The starting design is a 66-residue minibinder that lays an N-terminal loop and two helices against its target, a cell wall hydrolase SleB domain-containing protein from Azospirillum sp. 51_20. Every structure and every verdict on binding here is computed rather than measured.

Target: MTDRDIEIMAKTIYGEARGEGEEGMEAVACVIMNRYNARKWFTGYREEYGVKIPGIAETCLKPRQFSCWNRKDPNFGLLQKVDGQDPVFAFCLNLAARAVAGRLEDFTNNATFYHTRAIRPKWAAHKSPCYEAGNHLFYNDID

Starting binder: NPEIDFEYSKADIEAQEEENRRELMEGYQYLLNVISQYESGKITMSEEKYQRMKSLAAELRDALGL

Modelled complex:
């Protein structure tokens, strides 16, 4: 479970933010953990011993939440091939390991949503970002 | 760059979250019952499985805010 959580989280950070610098990747990691901890509709769940358990990997893989996991997304194929020889992915693995171990402090003001500056999704209308990193704007008030 | 799709209405979201909480509560109660049966000698299991079930029960307790 821990190794799978680290791998899936690292791939999610990579697919979502590999070009956003360390702070941008760390901010996406915070969003993943904030979603995991929220226990809301965007939290993912797994089954173990016949019981439903919140999961970090399942939060990342929840349909339509992180587009890099959509099979038609340009990043999807890249996630199938990337490994630790890519220095950006190596950073994502280390970051995910820290997050899964409970050693990533949130600095995004509890953000659970984000989008690129290039677009303005309907859910962001009339909202102000709670954090900014790279080309991303982050929000903590989308429900 | 996530594209977050809000195809669900607020009522549908609230129903899903209520169902999720109910399932978590049921799982928590199930784990407590199995753990209690083991500790009283009514059933057997490996030490590894026992420790994992206790860990999961603690996770569910935290998730439920208990």

Residues are the binder's unless marked as the target's. In the loop, Pro2 rests on target Tyr114 and Ile4 on target Phe113. In the first helix, Ile13 and Glu17 meet target Trp41, while Asn20, Glu23 and Leu24 gather around target Lys52. The second helix covers target Glu48, Tyr49 and Ile53. Each variant is made from the best design so far and compared with it.

What do p.Pro2Val, p.Phe6Ala, p.Glu7Gly and p.Asp12Ala do together? Predicted binding stays about level. Val2 adds contact with target Phe66 and Phe113 and a backbone hydrogen bond to target Tyr114, but Ala6 gives up the ring that met target Trp41 and Phe113. The effects may cancel.

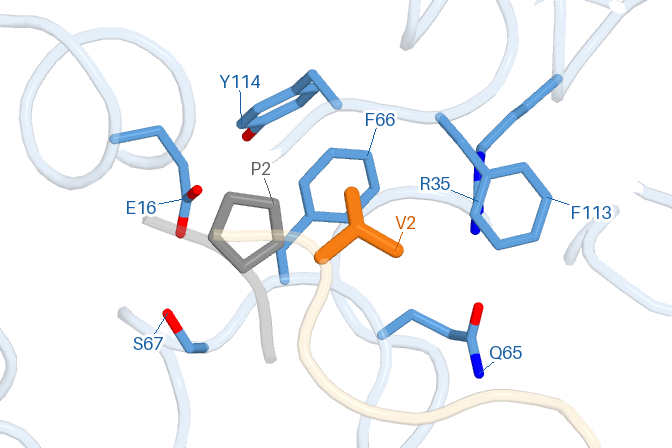
The p.Pro2Val site near target Phe66, Phe113 and Tyr114, with the old side chain gray, the new orange and target residues blue. Throughout, dashed lines are the polar contacts of just the one model drawn; the description keeps to bonds found in a majority of the models.

How about p.Pro2Ser, p.Gly27Trp, p.Leu56His and p.Leu60Met? They bring a large predicted loss. The variant cannot be placed reliably, so its contacts are unknown. Both leucines lay against target Ile53, and disturbing that nonpolar patch is one possible cause.

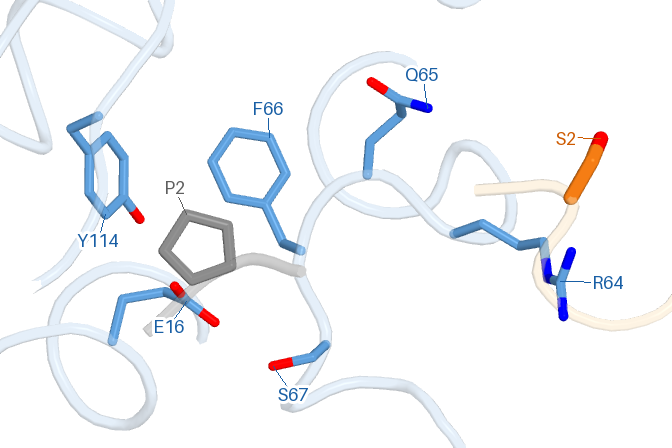
Here p.Pro2Ser is overlaid on the earlier pose, near target Phe66 and Tyr114.

What follows from p.Ile13Trp, p.Glu17Lys, p.Leu31Val and p.Leu60Asp? Again the predicted loss is large, and no dependable pose emerges. Lysine reverses the charge of Glu17 beside target Lys40, and aspartate puts a charge where Leu60 met target Ile53. Either could hurt.

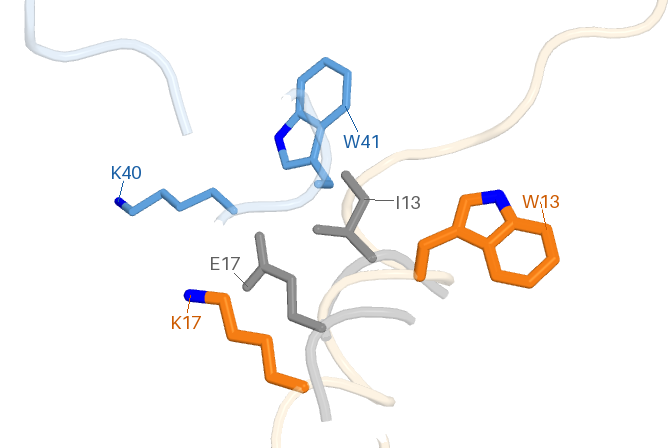
An overlay on the earlier pose shows p.Ile13Trp and p.Glu17Lys by target Lys40 and Trp41.

Where do p.Glu7Leu and p.Glu17Phe lead? To a predicted loss. Leu7 finds target Trp123, but Phe17 only grazes target Ala38 and Arg39. Glu17 hydrogen-bonded to the backbone of target Trp41, which a phenyl ring cannot do, and this probably outweighs the new contact.

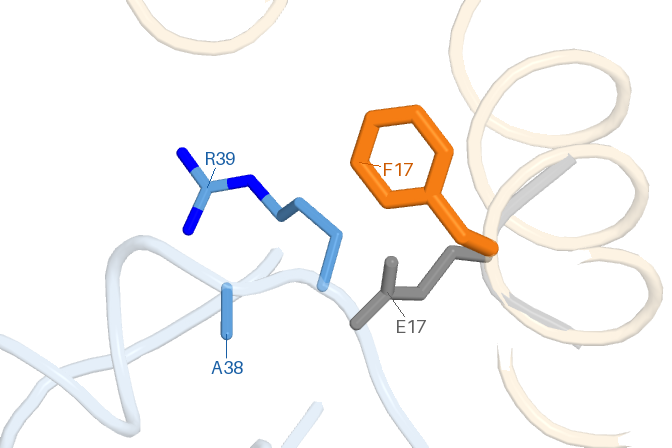
The p.Glu17Phe site by target Ala38 and Arg39, with the old binder overlaid on the new pose.

Do p.Pro2Asp, p.Ile4Pro, p.Phe6Ala and p.Glu7Asp shift the prediction? Hardly at all. Asp2 leaves target Tyr114 and the Phe6 contacts vanish, while Pro4 settles against target Trp41, Phe113 and Trp123, perhaps compensating.

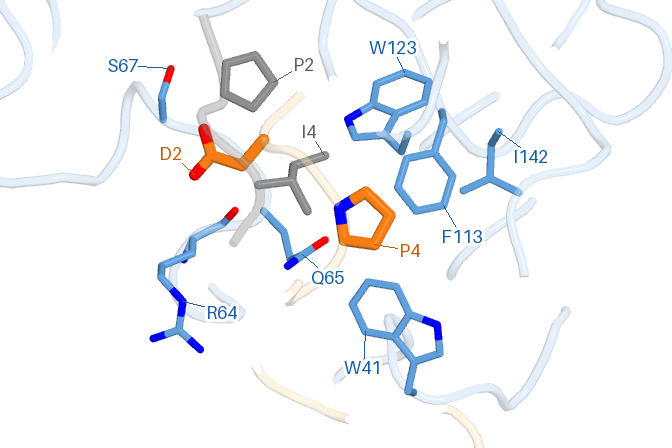
Here p.Pro2Asp and p.Ile4Pro appear with target Trp41, Phe113 and Trp123, the old binder overlaid on the new pose.

What comes of p.Pro2Ile with p.Asn20Asp? A predicted gain, and both are carried forward. Ile2 extends beyond target Tyr114 to target Arg35, Phe66 and Phe113, and its backbone hydrogen-bonds to target Tyr114 and Trp123. Unlike proline, it has a backbone NH to donate. Asp20 turns a hydrogen bond with target Lys52 into a salt bridge. Both substitutions plausibly contribute.

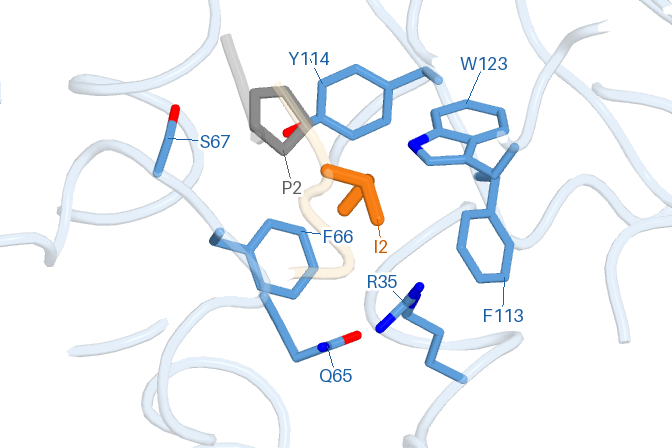
The p.Pro2Ile site among target Arg35, Phe66, Phe113 and Tyr114.

How do p.Ile13Phe and p.Glu17Arg fare? They produce a large predicted loss. Phe13 still meets target Trp41, but Arg17 abandons the hydrogen bond to that residue's backbone and only brushes target Arg39. A positive side chain probably suits this basic loop poorly.

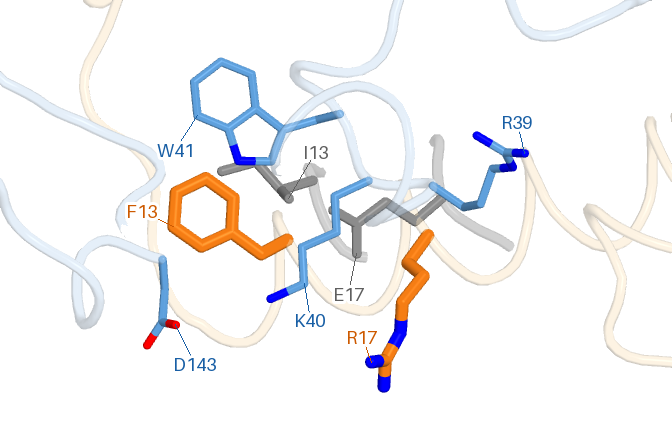
Target Arg39, Lys40 and Trp41 are drawn with p.Ile13Phe and p.Glu17Arg.

And p.Ile4Val, p.Glu17Asp, p.Glu23Met and p.Arg52Glu? This set also shows a large predicted loss. Val4 misses target Trp41, which Ile4 now reaches, and Asp17 keeps its hydrogen bond there but not its packing. The salt bridges from Glu23 to target Lys52 and Arg52 to target Glu48 disappear, so the cost may be shared.

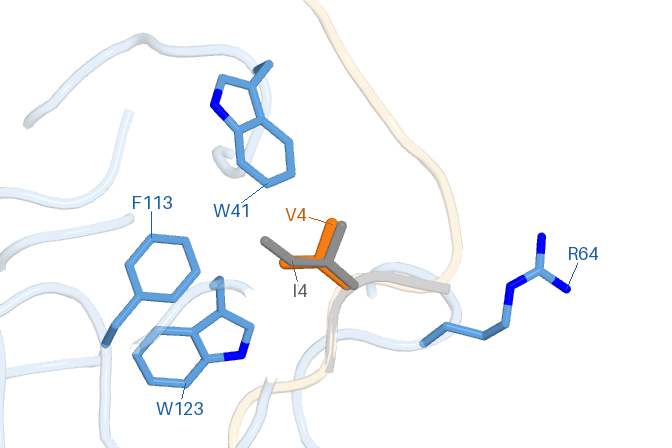
The p.Ile4Val site with target Trp41, Phe113 and Trp123.

What happens with p.Asn1Thr, p.Leu24Glu, p.Gly27Phe and p.Leu56Tyr? A large predicted loss results, without a trustworthy pose. Asn1 hydrogen-bonded to the backbone of target Thr116, and Leu24 leaned on target Tyr45 and Lys52. Charge at position 24 or crowding by the new rings might be responsible.

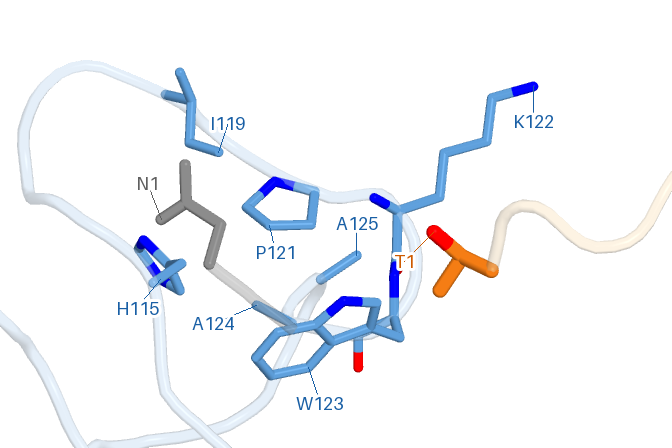
Overlaid on the earlier pose, p.Asn1Thr appears with target His115 and Ile119.

What is the effect of p.Asp5Tyr, p.Ile13Met, p.Leu24Phe and p.Leu56Ile? It is a predicted loss. Met13 and Phe24 keep the old partners, but Tyr5 forfeits the salt bridge to target Arg64, Ile56 no longer reaches target Tyr49, and Asp20 slips off target Tyr45. These lapses may add up.

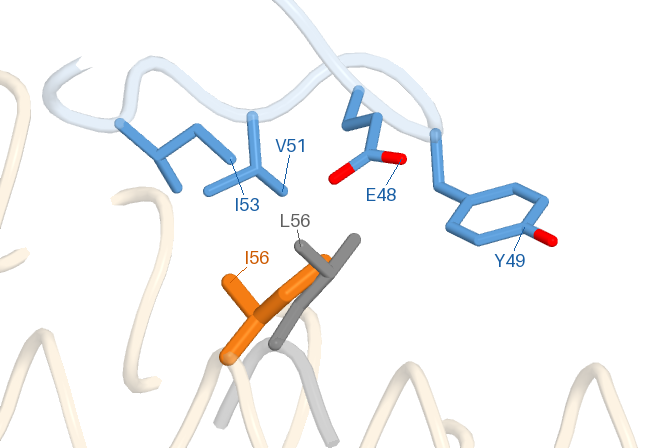
The p.Leu56Ile site with target Glu48, Tyr49 and Ile53.

How does the binder take p.Ile2Ser, p.Glu3Pro, p.Ile4Glu and p.Leu24Gln? With a large predicted loss, and its placement becomes uncertain. Ile2, Ile4 and Leu24 all lay on aromatic target residues, and making them polar together probably removes too much hydrophobic contact.

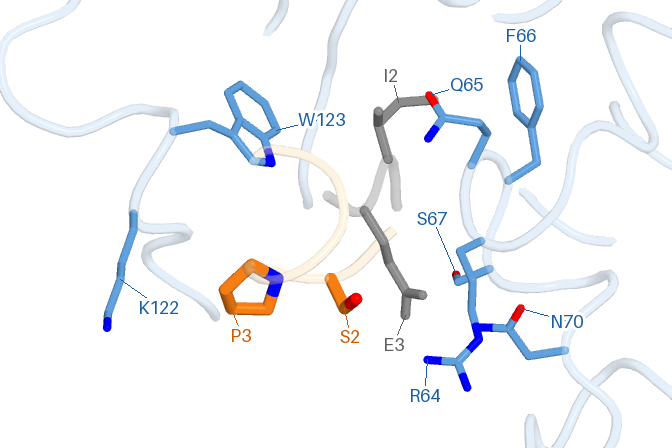
Here p.Ile2Ser and p.Glu3Pro are overlaid on the earlier pose, near target Gln65 and Phe66.

What about p.Asn1Ser, p.Leu31Ser, p.Arg52Lys and p.Leu60Gln? The predicted loss is large, and the binder sits differently. Ser1, Ser31 and Lys52 find no stable partners, while position 60 moves from target Ile53 to target Ala118. Replacing the leucines may have loosened the helices from the target's strands.

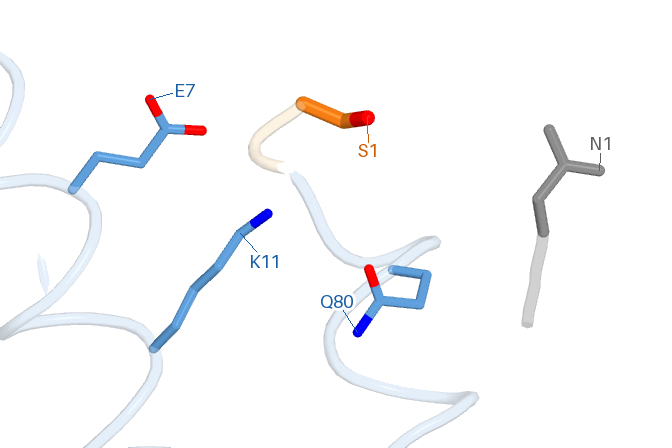
The p.Asn1Ser site with target Glu7, Lys11 and Gln80, the old binder overlaid on the new pose.

Which way do p.Ile13Met, p.Asp20Glu, p.Leu24Phe and p.Leu31Ile go? Toward a large predicted loss. Met13 and Ile31 retain their contacts, but Phe24 trades target Tyr45 for target Pro54, and Glu20 drops the salt bridge to target Lys52. That bridge seems to depend on length as well as charge.

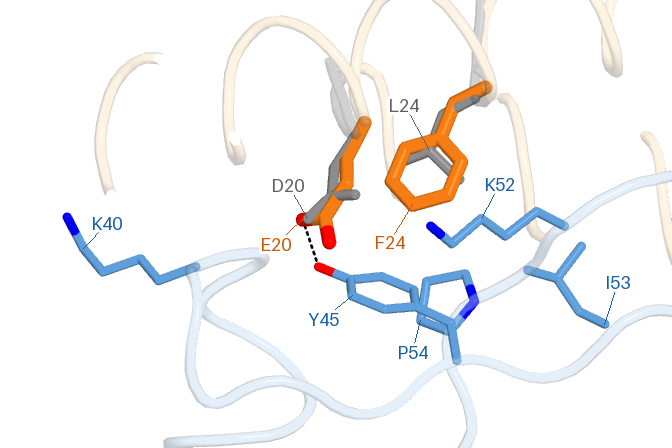
Target Tyr45, Lys52 and Pro54 accompany p.Leu24Phe and p.Asp20Glu.

How does the loop respond to p.Ile2Val, p.Glu3Thr, p.Ile4Leu and p.Asp5Glu? The prediction is essentially unchanged. Glu5 preserves the salt bridge to target Arg64, though Val2 and Thr3 only skim the surface and Leu4 keeps just target Phe113. The contacts do not explain this tolerance.

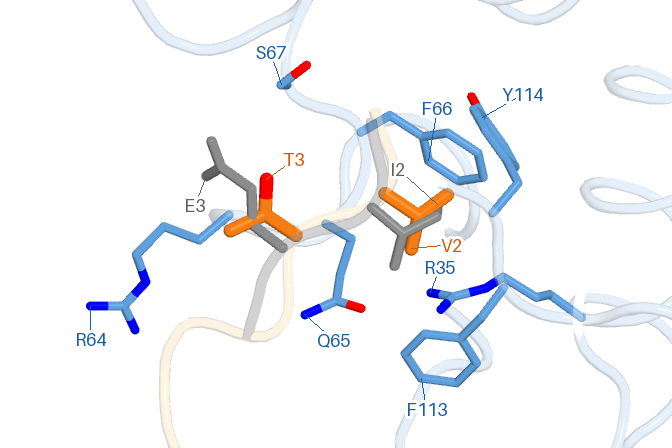
The p.Ile2Val and p.Glu3Thr sites near target Gln65, Phe66 and Tyr114.

What do p.Ile4Glu and p.Glu7Gln bring? Neither a predicted gain nor a loss. Glu4 retains target Trp123 while releasing target Trp41 and Phe113, and Gln7 brushes target Arg64. Position 4 apparently need not be hydrophobic.

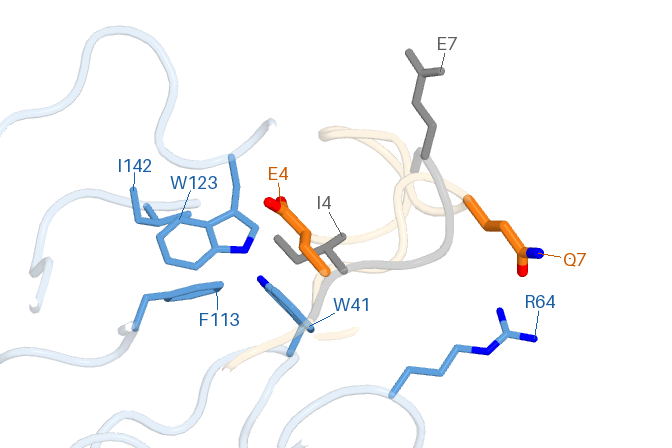
Target Arg64, Phe113 and Trp123 are shown with p.Ile4Glu and p.Glu7Gln.

What if p.Ile4Glu comes with p.Tyr8Met, p.Ile13Lys and p.Glu59Phe? A predicted gain makes this the best design so far. Glu4 hydrogen-bonds to the backbone of target Trp123, and Met8 grazes target Trp41. Lys13 keeps isoleucine's contact with target Trp41 and adds a hydrogen bond to the backbone of target Asp143. Phe59 exchanges a hydrogen bond with target Tyr36 for packing on target Pro54. Since p.Ile4Glu also appears in a neutral variant, its companions probably matter.

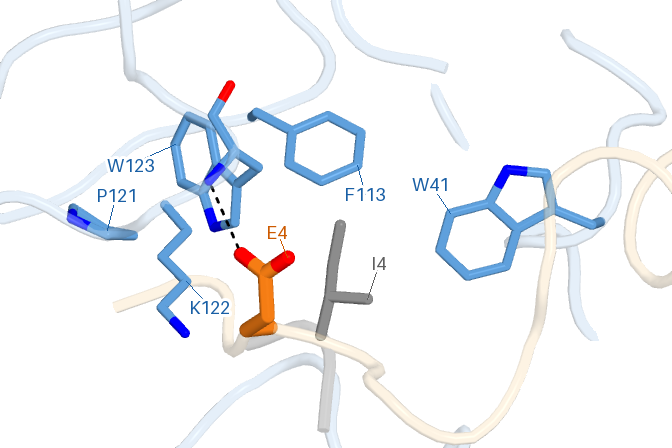
The p.Ile4Glu site beside target Lys122 and Trp123.

Do p.Lys10Arg and p.Tyr30Phe make a difference? Predicted binding holds steady. Arg10 scarcely reaches target Asp143, and Phe30 covers target Val51 as tyrosine did, suggesting the hydroxyl is dispensable.

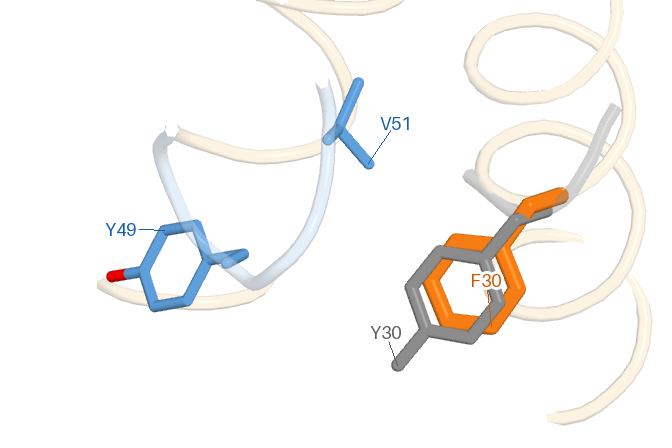
The p.Tyr30Phe site with target Tyr49 and Val51.

How does p.Ile2Val do when paired with p.Asp20Glu? The pair gives a predicted loss. Val2 loses target Arg35 and the hydrogen bond to target Trp123, and Glu20 again misses target Lys52. Valine is tolerated in an earlier variant, so Glu20 is the likelier cause.

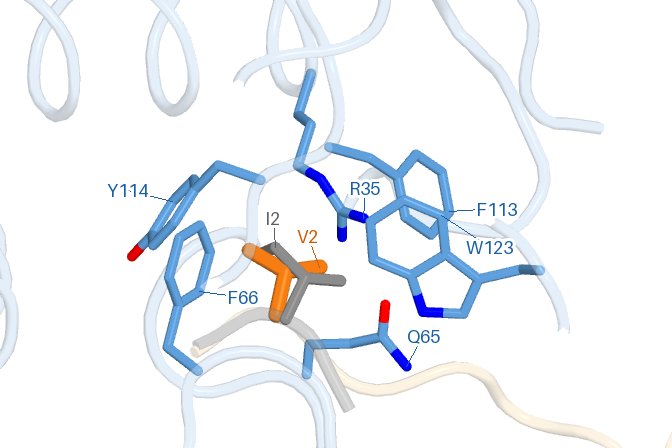
Target Arg35, Phe66 and Trp123 are drawn around p.Ile2Val.

What results from p.Glu3Pro, p.Glu14Arg, p.Gln16Glu and p.Met53Phe? There is a predicted gain, and all are kept. Previously unengaged positions form salt bridges, Arg14 with target Asp143 and Glu16 with target Lys62. Phe53 takes over methionine's contact with target Tyr49. Pro3 lies against target Arg64 and Gln65, though positions 1 and 3 shed hydrogen bonds. The new charge pairs are a plausible cause, but no variant isolates them.

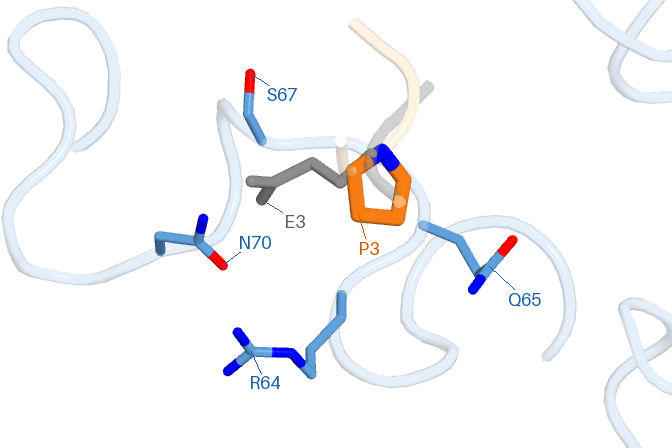
The p.Glu3Pro site with target Arg64, Gln65, Ser67 and Asn70.

That variant is the best overall, a large predicted gain over the start. It carries p.Pro2Ile, p.Glu3Pro, p.Ile4Glu, p.Tyr8Met, p.Ile13Lys, p.Glu14Arg, p.Gln16Glu, p.Asn20Asp, p.Met53Phe and p.Glu59Phe.

Final binder: NIPEDFEMSKADKRAEEEEDRRELMEGYQYLLNVISQYESGKITMSEEKYQRFKSLAAFLRDALGL

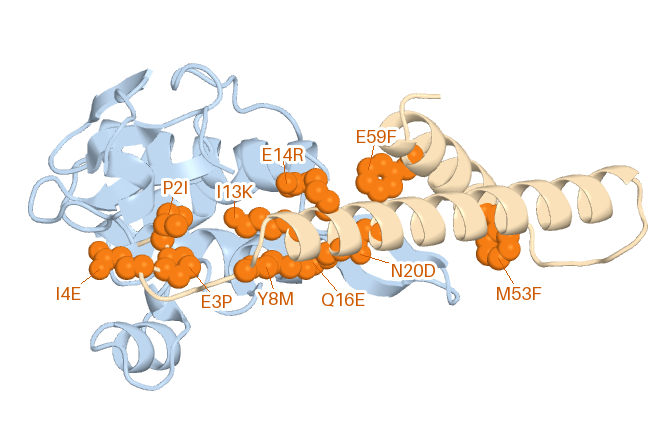
The final complex, with the target pale blue, the binder pale orange and side chains that differ from the start as orange spheres.

Because the substitutions come in groups, each position's preference is an inference. The predictions favor isoleucine at position 2, against target Phe113 and Trp123, in an otherwise fairly tolerant loop. Along the first helix they favor complementary charges: Lys13 and Arg14 toward target Asp143, Glu16 toward target Lys62, Glu17 at target Lys40 and Trp41, and Asp20 and Glu23 at target Lys52. Over the target's strands they favor nonpolar side chains, with leucines at 24, 31, 56 and 60 and aromatic rings at 30, 53 and 59. They disfavor replacing Glu17, lengthening Asp20, breaking the salt bridges of Glu23 and Arg52, and making those leucines polar.